# Side-chain replacements in a minibinder against CheY

A cluster of acidic side chains beside exposed hydrophobic ones poses an awkward chemical problem. Covering greasy surface is usually favorable, but covering a carboxylate strips away water that has to be compensated for. Both occur at this site on the chemotaxis protein CheY from Halobacterium salinarum.

Target sequence: AKQVLLVDDSEFMRNLLREILEEEFEIADEAENGVEAVEMYKEYDPDLVMMDIVMPIRDGIEATSEIKEFDAGAHIIMCTSIGQEEKMKKAVKAGADGYITKPFQKPSVMDAISDVLTA

Starting minibinder, 82 residues: SRALNKFIAAFKDFAIKEVSVNKELISKDETREYFRENADTGLELDKEELGGRLTRRQERDKRAARAAFLQIAEDTINALMQ

In silico complex, binder last:
């Protein structure tokens, strides 16, 4: 099964993503900041990263850039909140491959993942 | 019930983060609707895991949880979005 790394400092959000994804994906681990995200990416070599933008210590834009420097083939989907359009533009420039918006709807999440993994 | 209380506490942390990060980017009304949608999505996913059928006790608990989420959201908006 494909492995996904969940990156969000909000336990509420990680719970929602886990419930949506755990039936079809193996959850490699869950990170709460960009530093953990980069470390876990290198450790687990996941097929997909679900990446929150605003996090303590290191944000998702910075983590996306670092992961793409390490592995240009990484598949990273940003998880955006209402009002974060400008940050999403920066995330695209950092190499993000797709995005989903909160709140997460299972069909929309699965469509976004399919688009990224089959592109 | 302990799982429900933990879920409600997790929503509170989520609400504080979202208001703090986005309060100058969106209106109070947009923020209320955003939280309503997030609360409904979280409660709906739990229903899907149970095969789409809930006992009367489970329905009551979900209704109480939704009310708690919306109260937390309103309190957070009022505290942080003046």
């Amino acid at each position: 099964a494909k492995q996904v790394l969940l990156v969000d400092d909000s336990e509420f959000m990680r719970n929602l993503l886990r419930e949506i994804l755990e039936e079809e994906f193996e959850i490699a681990d869950e990170a709460e900041n960009g530093v953990e995200a980069v470390e876990m990416y290198k450790e687990y070599d996941p097929d997909l990263v679900m990446m929150d933008i605003v996090m303590p210590i290191r944000d998702g834009i910075e983590a996306t850039s670092e992961i793409k420097e390490f592995d240009a083939g990484a598949h990273i989907i940003m998880c955006t909140s209402i009002g974060q359009e400008e940050k999403m533009k920066k995330a695209v420039k950092a190499g993000a491959d797709g995005y989903i918006t909160k709140p997460f709807q299972k069909p929309s999440v699965m469509d976004a993942i399919s688009d990224v993994l089959t592109a | 019930s302990r799982a429900l209380n933990k879920f409600i506490a997790a929503f509170k942390d989520f609400a504080i983060k979202e208001v703090s990060v986005n309060k100058e980017l969106i209106s109070k009304d947009e923020t209320r609707e955003y939280f309503r949608e997030n609360a409904d999505t979280g409660l709906e996913l739990d229903k899907e895991e149970l095969g789409g059928r809930l006992t009367r006790r489970q329905e009551r608990d979900k209704r109480a949880a939704r009310a708690a989420f919306l109260q937390i959201a309103e309190d957070t908006i009022n505290a942080l979005m003046q």

The structures and binding effects described here were computed, not measured, so however believable they look, they remain predictions.

At the start, the binder's first helix set phenylalanines around target F12 and offered K17 to the acidic cluster, while its second helix crossed target P103. Each variant was built on, and compared with, the best design so far, called the reference.

## K to N at position 17, T to Q at position 41

With K to N at position 17 and T to Q at position 41, predicted affinity fell sharply. Binder K17 had formed salt bridges with target D8, D9 and D52, and binder T41 a hydrogen bond with target Q105. The variant could not be placed reliably. Losing the positive charge is a likely cause, though neither replacement was tested alone.

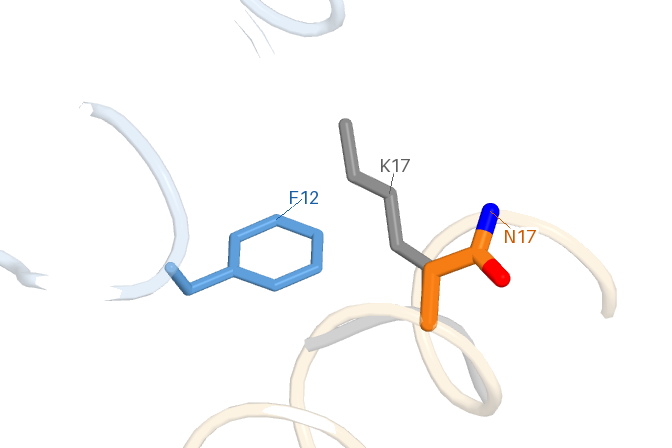
K to N at position 17 near target F12, with the old binder laid onto the new pose (old side chain gray, new orange, target blue). Each close-up shows one of several predicted models, with close polar atoms joined by dashes; the text follows the consensus of the predictions, so the two can differ.

## N to L at position 38

N to L at position 38, in helix 2, left predicted binding essentially unchanged. Both side chains rested on target P103, suggesting that this contact did not require an amide. The reference kept N38.

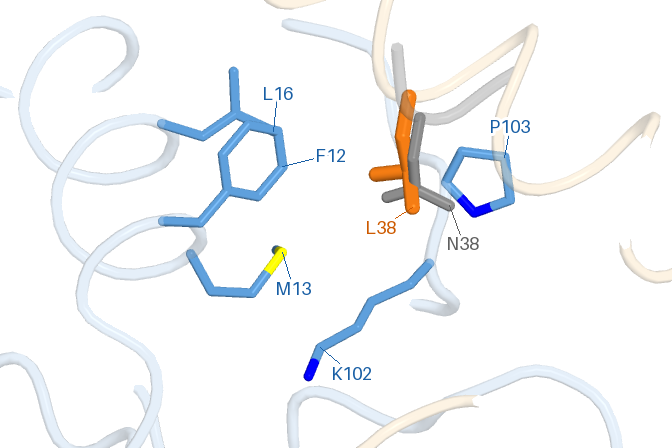
N to L at position 38, with target F12, M13 and P103.

## D to W at position 46

D to W at position 46 made a far better predicted binder, which became the reference. Neither residue at this helix 2 position touched the target consistently, so the contacts do not explain the gain.

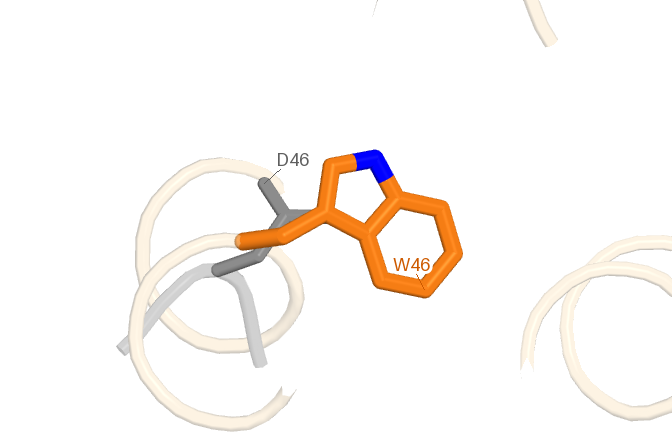
D to W at position 46, with no target residue close enough to draw.

## A to R at position 10

Predicted affinity decreased greatly with A to R at position 10, in helix 1. Arginine kept alanine's contacts with target E11 and F12 and added a salt bridge to E11, while binder T41 lost its hydrogen bond to target Q105. The new ion pair may not have repaid the cost of confining a long, charged side chain.

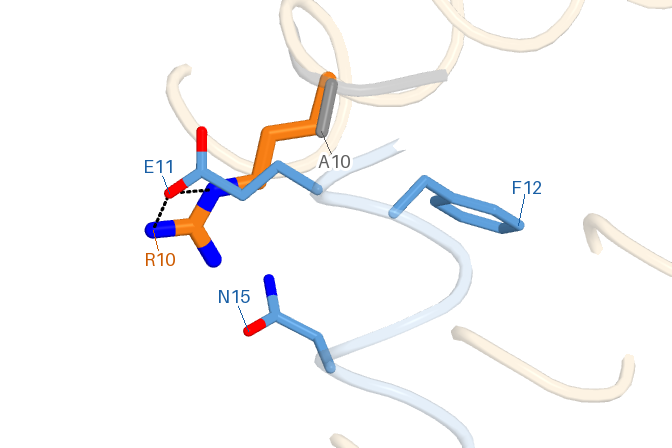
A to R at position 10, with target E11, F12 and N15.

## A to Y at position 10, F to N at position 14

Combining A to Y at position 10 with F to N at position 14 made the design much less likely to bind, by the model. Binder A10 had lain against target E11 and F12, and binder F14 against target F12 and M13. No dependable pose emerged, perhaps through crowding at one position, lost hydrophobic cover at the other, or both.

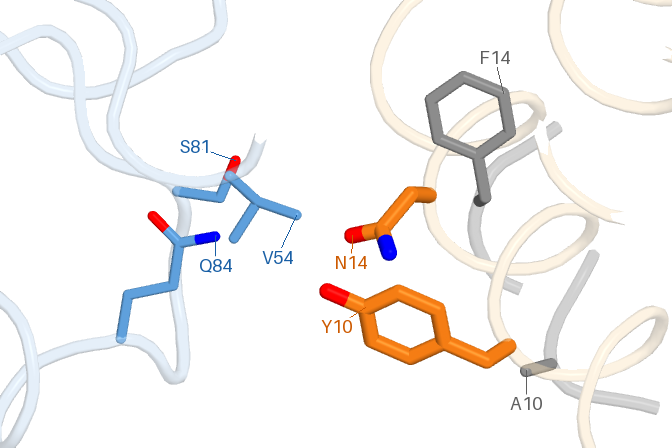
F to N at position 14 and A to Y at position 10, with the old binder laid onto the new pose near target V54, S81 and Q84.

## F to W at position 14, N to I at position 38

F to W at position 14 and N to I at position 38 strongly reduced predicted binding. Both kept their old partners, with tryptophan also reaching target S10, and isoleucine target F12, M13 and K102. Binder F7, however, lost target F12. Broader contact need not mean a better fit.

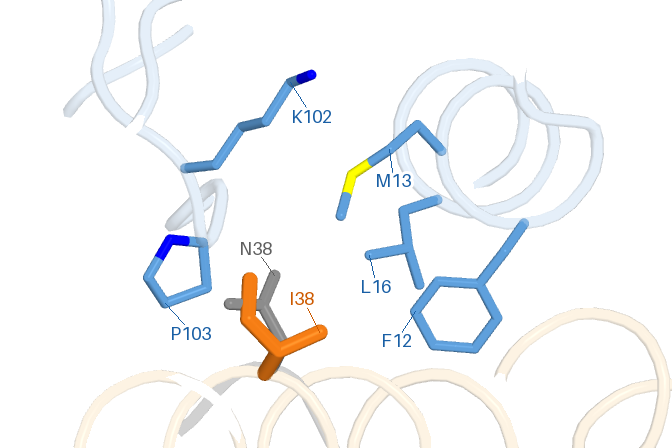
N to I at position 38, with target F12, M13, K102 and P103.

## N to V at position 22, F to W at position 69

Predicted affinity fell after N to V at position 22 and F to W at position 69. Tryptophan, in helix 3, met target F12 more fully than phenylalanine had. In helix 1, valine only grazed target S81 and I82, and giving up asparagine's hydrogen bond to the I82 backbone may have outweighed the added packing.

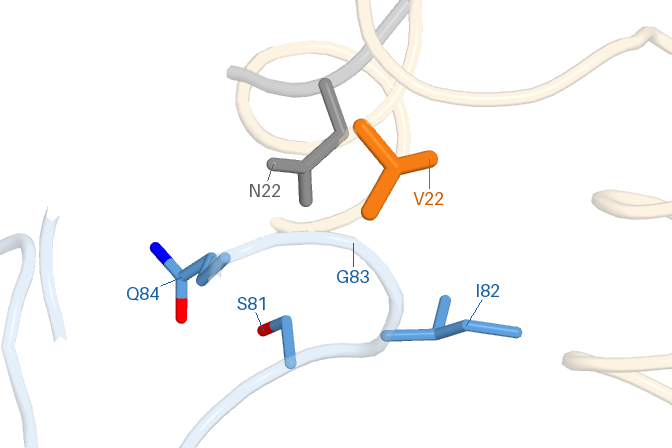
N to V at position 22, with target S81, I82, G83 and Q84.

## Y to W at position 34, T to I at position 41

Y to W at position 34 with T to I at position 41 gave a much poorer predicted binder. Binder Y34 had packed against target I82, K102 and P103; tryptophan retained only the I82 packing, while hydrogen bonding to the K102 backbone. Isoleucine traded threonine's hydrogen bond to target Q105 for packing along target P103 to Q105. Either helix 2 replacement could have been responsible.

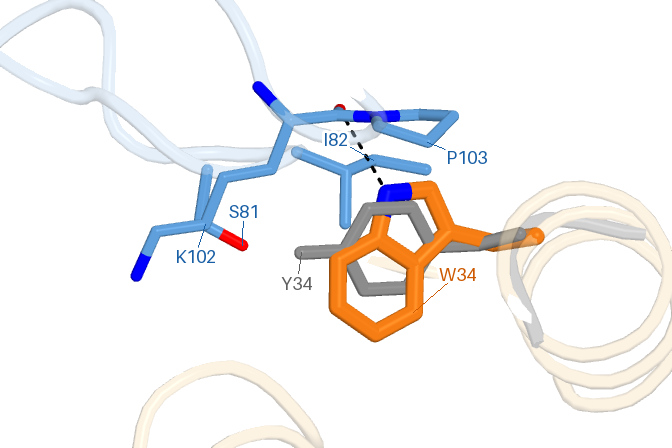
Y to W at position 34, with target I82, K102 and P103.

## F to I at position 14, F to L at position 69

With F to I at position 14 and F to L at position 69, predicted affinity decreased steeply. The model found no convincing arrangement. Binder F14 had covered target F12 and M13, whereas binder F69 had only brushed F12, making position 14 the likelier culprit.

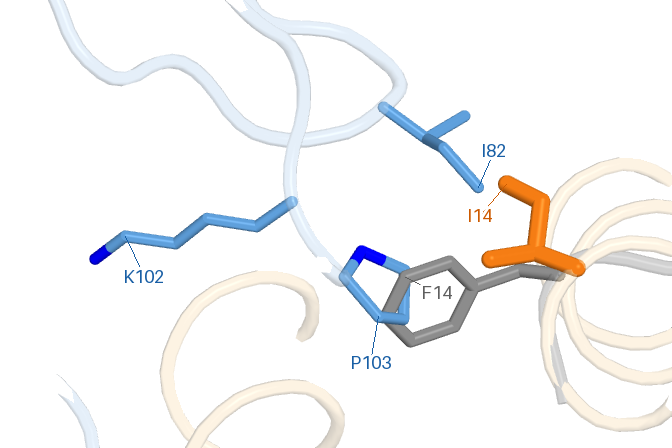
F to I at position 14, with the old binder laid onto the new pose near target I82, K102 and P103.

## I to V at position 26

Predicted affinity rose with I to V at position 26, in the loop after helix 1. The shorter side chain still met target I82, and binder N22 now packed there too, so trimming one carbon may have let its neighbors settle. V26 joined W46 in the reference.

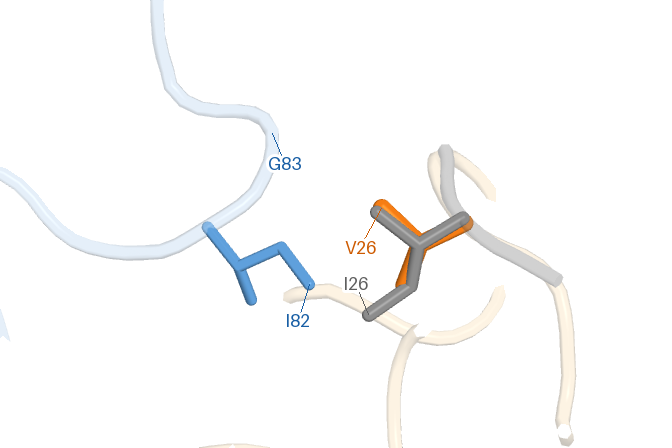
I to V at position 26, with target I82 and G83.

## L to N at position 25, E to A at position 37

L to N at position 25 and E to A at position 37 improved predicted binding, and both were kept. At the end of helix 1, asparagine preserved leucine's contact with target G83 and added a hydrogen bond to its backbone, while binder N22 gained one to target Q84. Alanine, like glutamate, touched target P103. The new bonds could have helped, as could shedding negative charge near an acidic target.

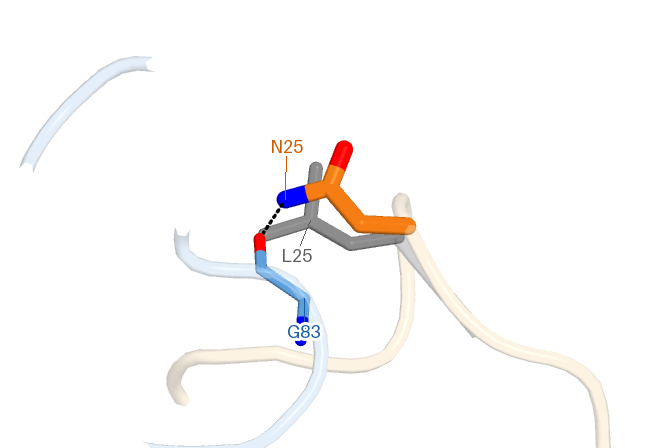
L to N at position 25, with target G83.

## N to Y at position 22, A to K at position 79

After N to Y at position 22 and A to K at position 79, predicted binding was reduced. Tyrosine kept the hydrogen bond to target Q84 and packed against target V54 and Q84, but lacked asparagine's bond to the target I82 backbone. Binder N25 also lost target G83, and binder K17 its bridge to target D8. Position 79, in helix 3, had no lasting contact either way, which points tentatively to tyrosine's bulk.

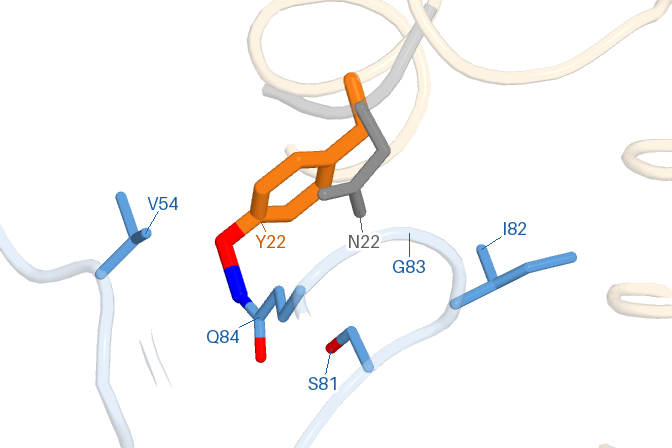
N to Y at position 22, with target V54, I82, G83 and Q84.

## V to S at position 26, Y to T at position 34

V to S at position 26 plus Y to T at position 34 left the design far less likely to bind, by the model. No trustworthy pose remained. Both old residues had covered target I82, with tyrosine extending to target K102 and P103, and small polar side chains probably could not replace that surface.

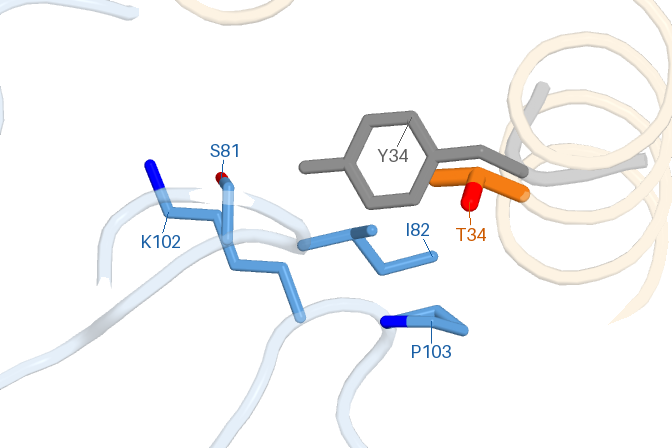
Y to T at position 34, with the old binder laid onto the new pose near target I82, K102 and P103.

## Y to Q at position 34

On its own, Y to Q at position 34 caused a large fall in predicted affinity. Glutamine still reached target I82 and P103 but no longer K102. A flexible amide appears a poor substitute for a broad, rigid ring across these loops.

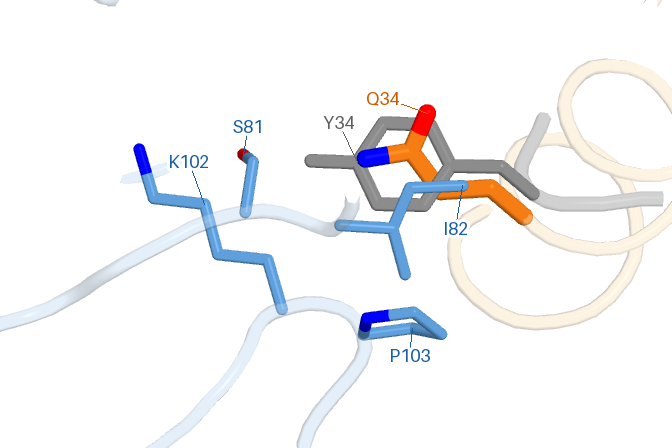
Y to Q at position 34, with target I82, K102 and P103.

## I to T at position 16

Predicted affinity held about level with I to T at position 16. Neither side chain at this helix 1 position steadily engaged the target, consistent with that indifference. The replacement was not kept.

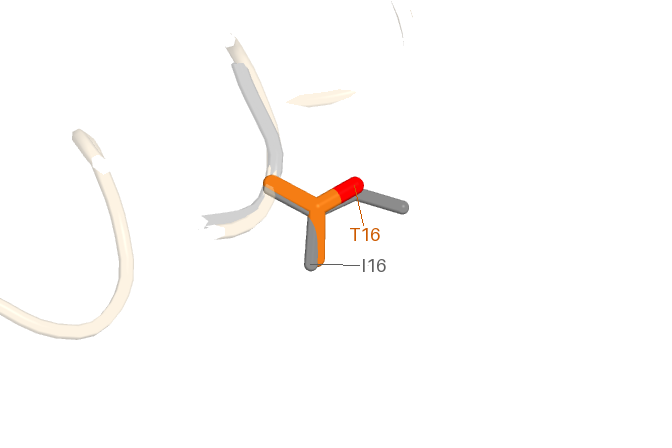
I to T at position 16, with no target residue near enough to show.

## F to M at position 7, T to F at position 31

F to M at position 7 and T to F at position 31 increased predicted affinity, and both entered the reference. Methionine kept the contact with target F12 but dropped target N15. In helix 2, phenylalanine lay against target I82, which threonine had scarcely reached. Fuller cover of I82 is a plausible explanation, though the replacements were not separated.

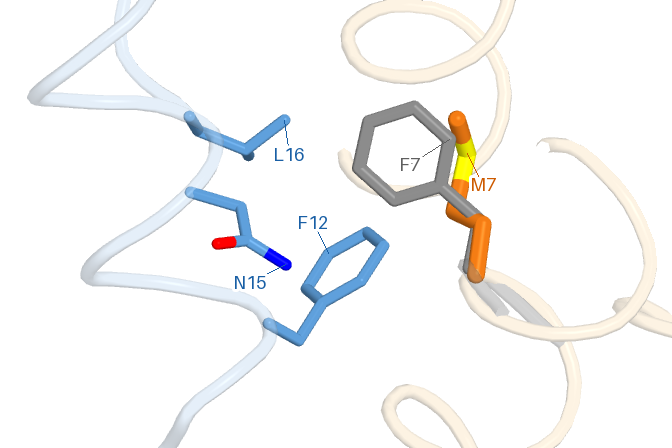
F to M at position 7, with target F12, N15 and L16.

## F to I at position 14, N to Y at position 38

F to I at position 14 with N to Y at position 38 produced a far poorer predicted binder. Isoleucine added target S10 to its position's contacts and tyrosine added target F12 and M13, but binder A10, N22 and A37 lost contacts with target E11, Q84 and P103, respectively. Redistributing bulk may have unsettled the surrounding fit.

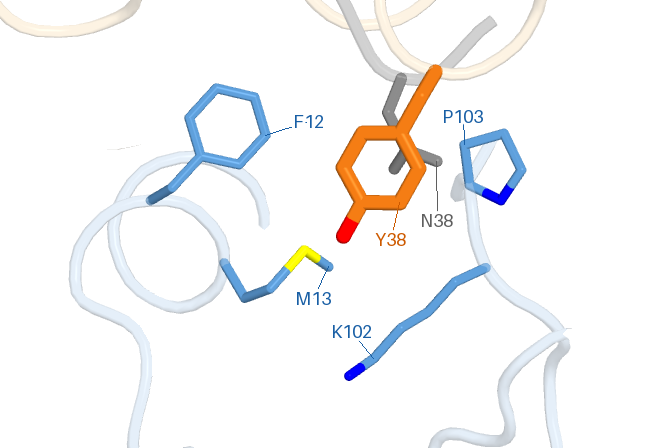
N to Y at position 38, with target F12, M13 and P103.

## What this site wants from a binder

The best design carried M7, N25, V26, F31, A37 and W46, and its predicted affinity was far above that of the start.

Final sequence: SRALNKMIAAFKDFAIKEVSVNKENVSKDEFREYFRANADTGLELWKEELGGRLTRRQERDKRAARAAFLQIAEDTINALMQ

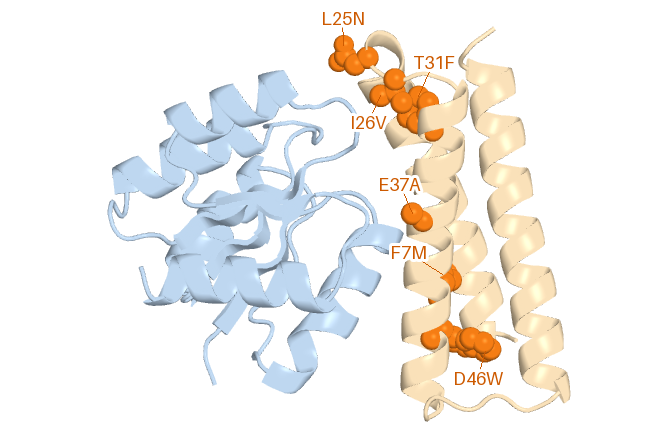
The final complex, with the target pale blue, the binder pale orange and side chains that differ from the start as orange spheres.

The predictions favor a lysine at binder position 17 facing target D8, D9 and D52, and hydrophobic cover for target F12 from binder M7, F11 and F14, beside a small A10. Every variant that replaced F14 fared much worse, though each carried a second replacement.

Along the target's loops, they favor binder Y34 spanning target I82, K102 and P103, a compact V26 and an aromatic F31 against target I82, and asparagines at binder positions 22 and 25 for hydrogen bonds to target Q84 and G83. Binder W46 was strongly favored without a clear interface role.

They argue against long or bulky residues at binder position 10, giving up the tyrosine at 34 and, less certainly, removing the charge at 17 or the amide at 22. Extra contacts alone were no guarantee of higher predicted affinity.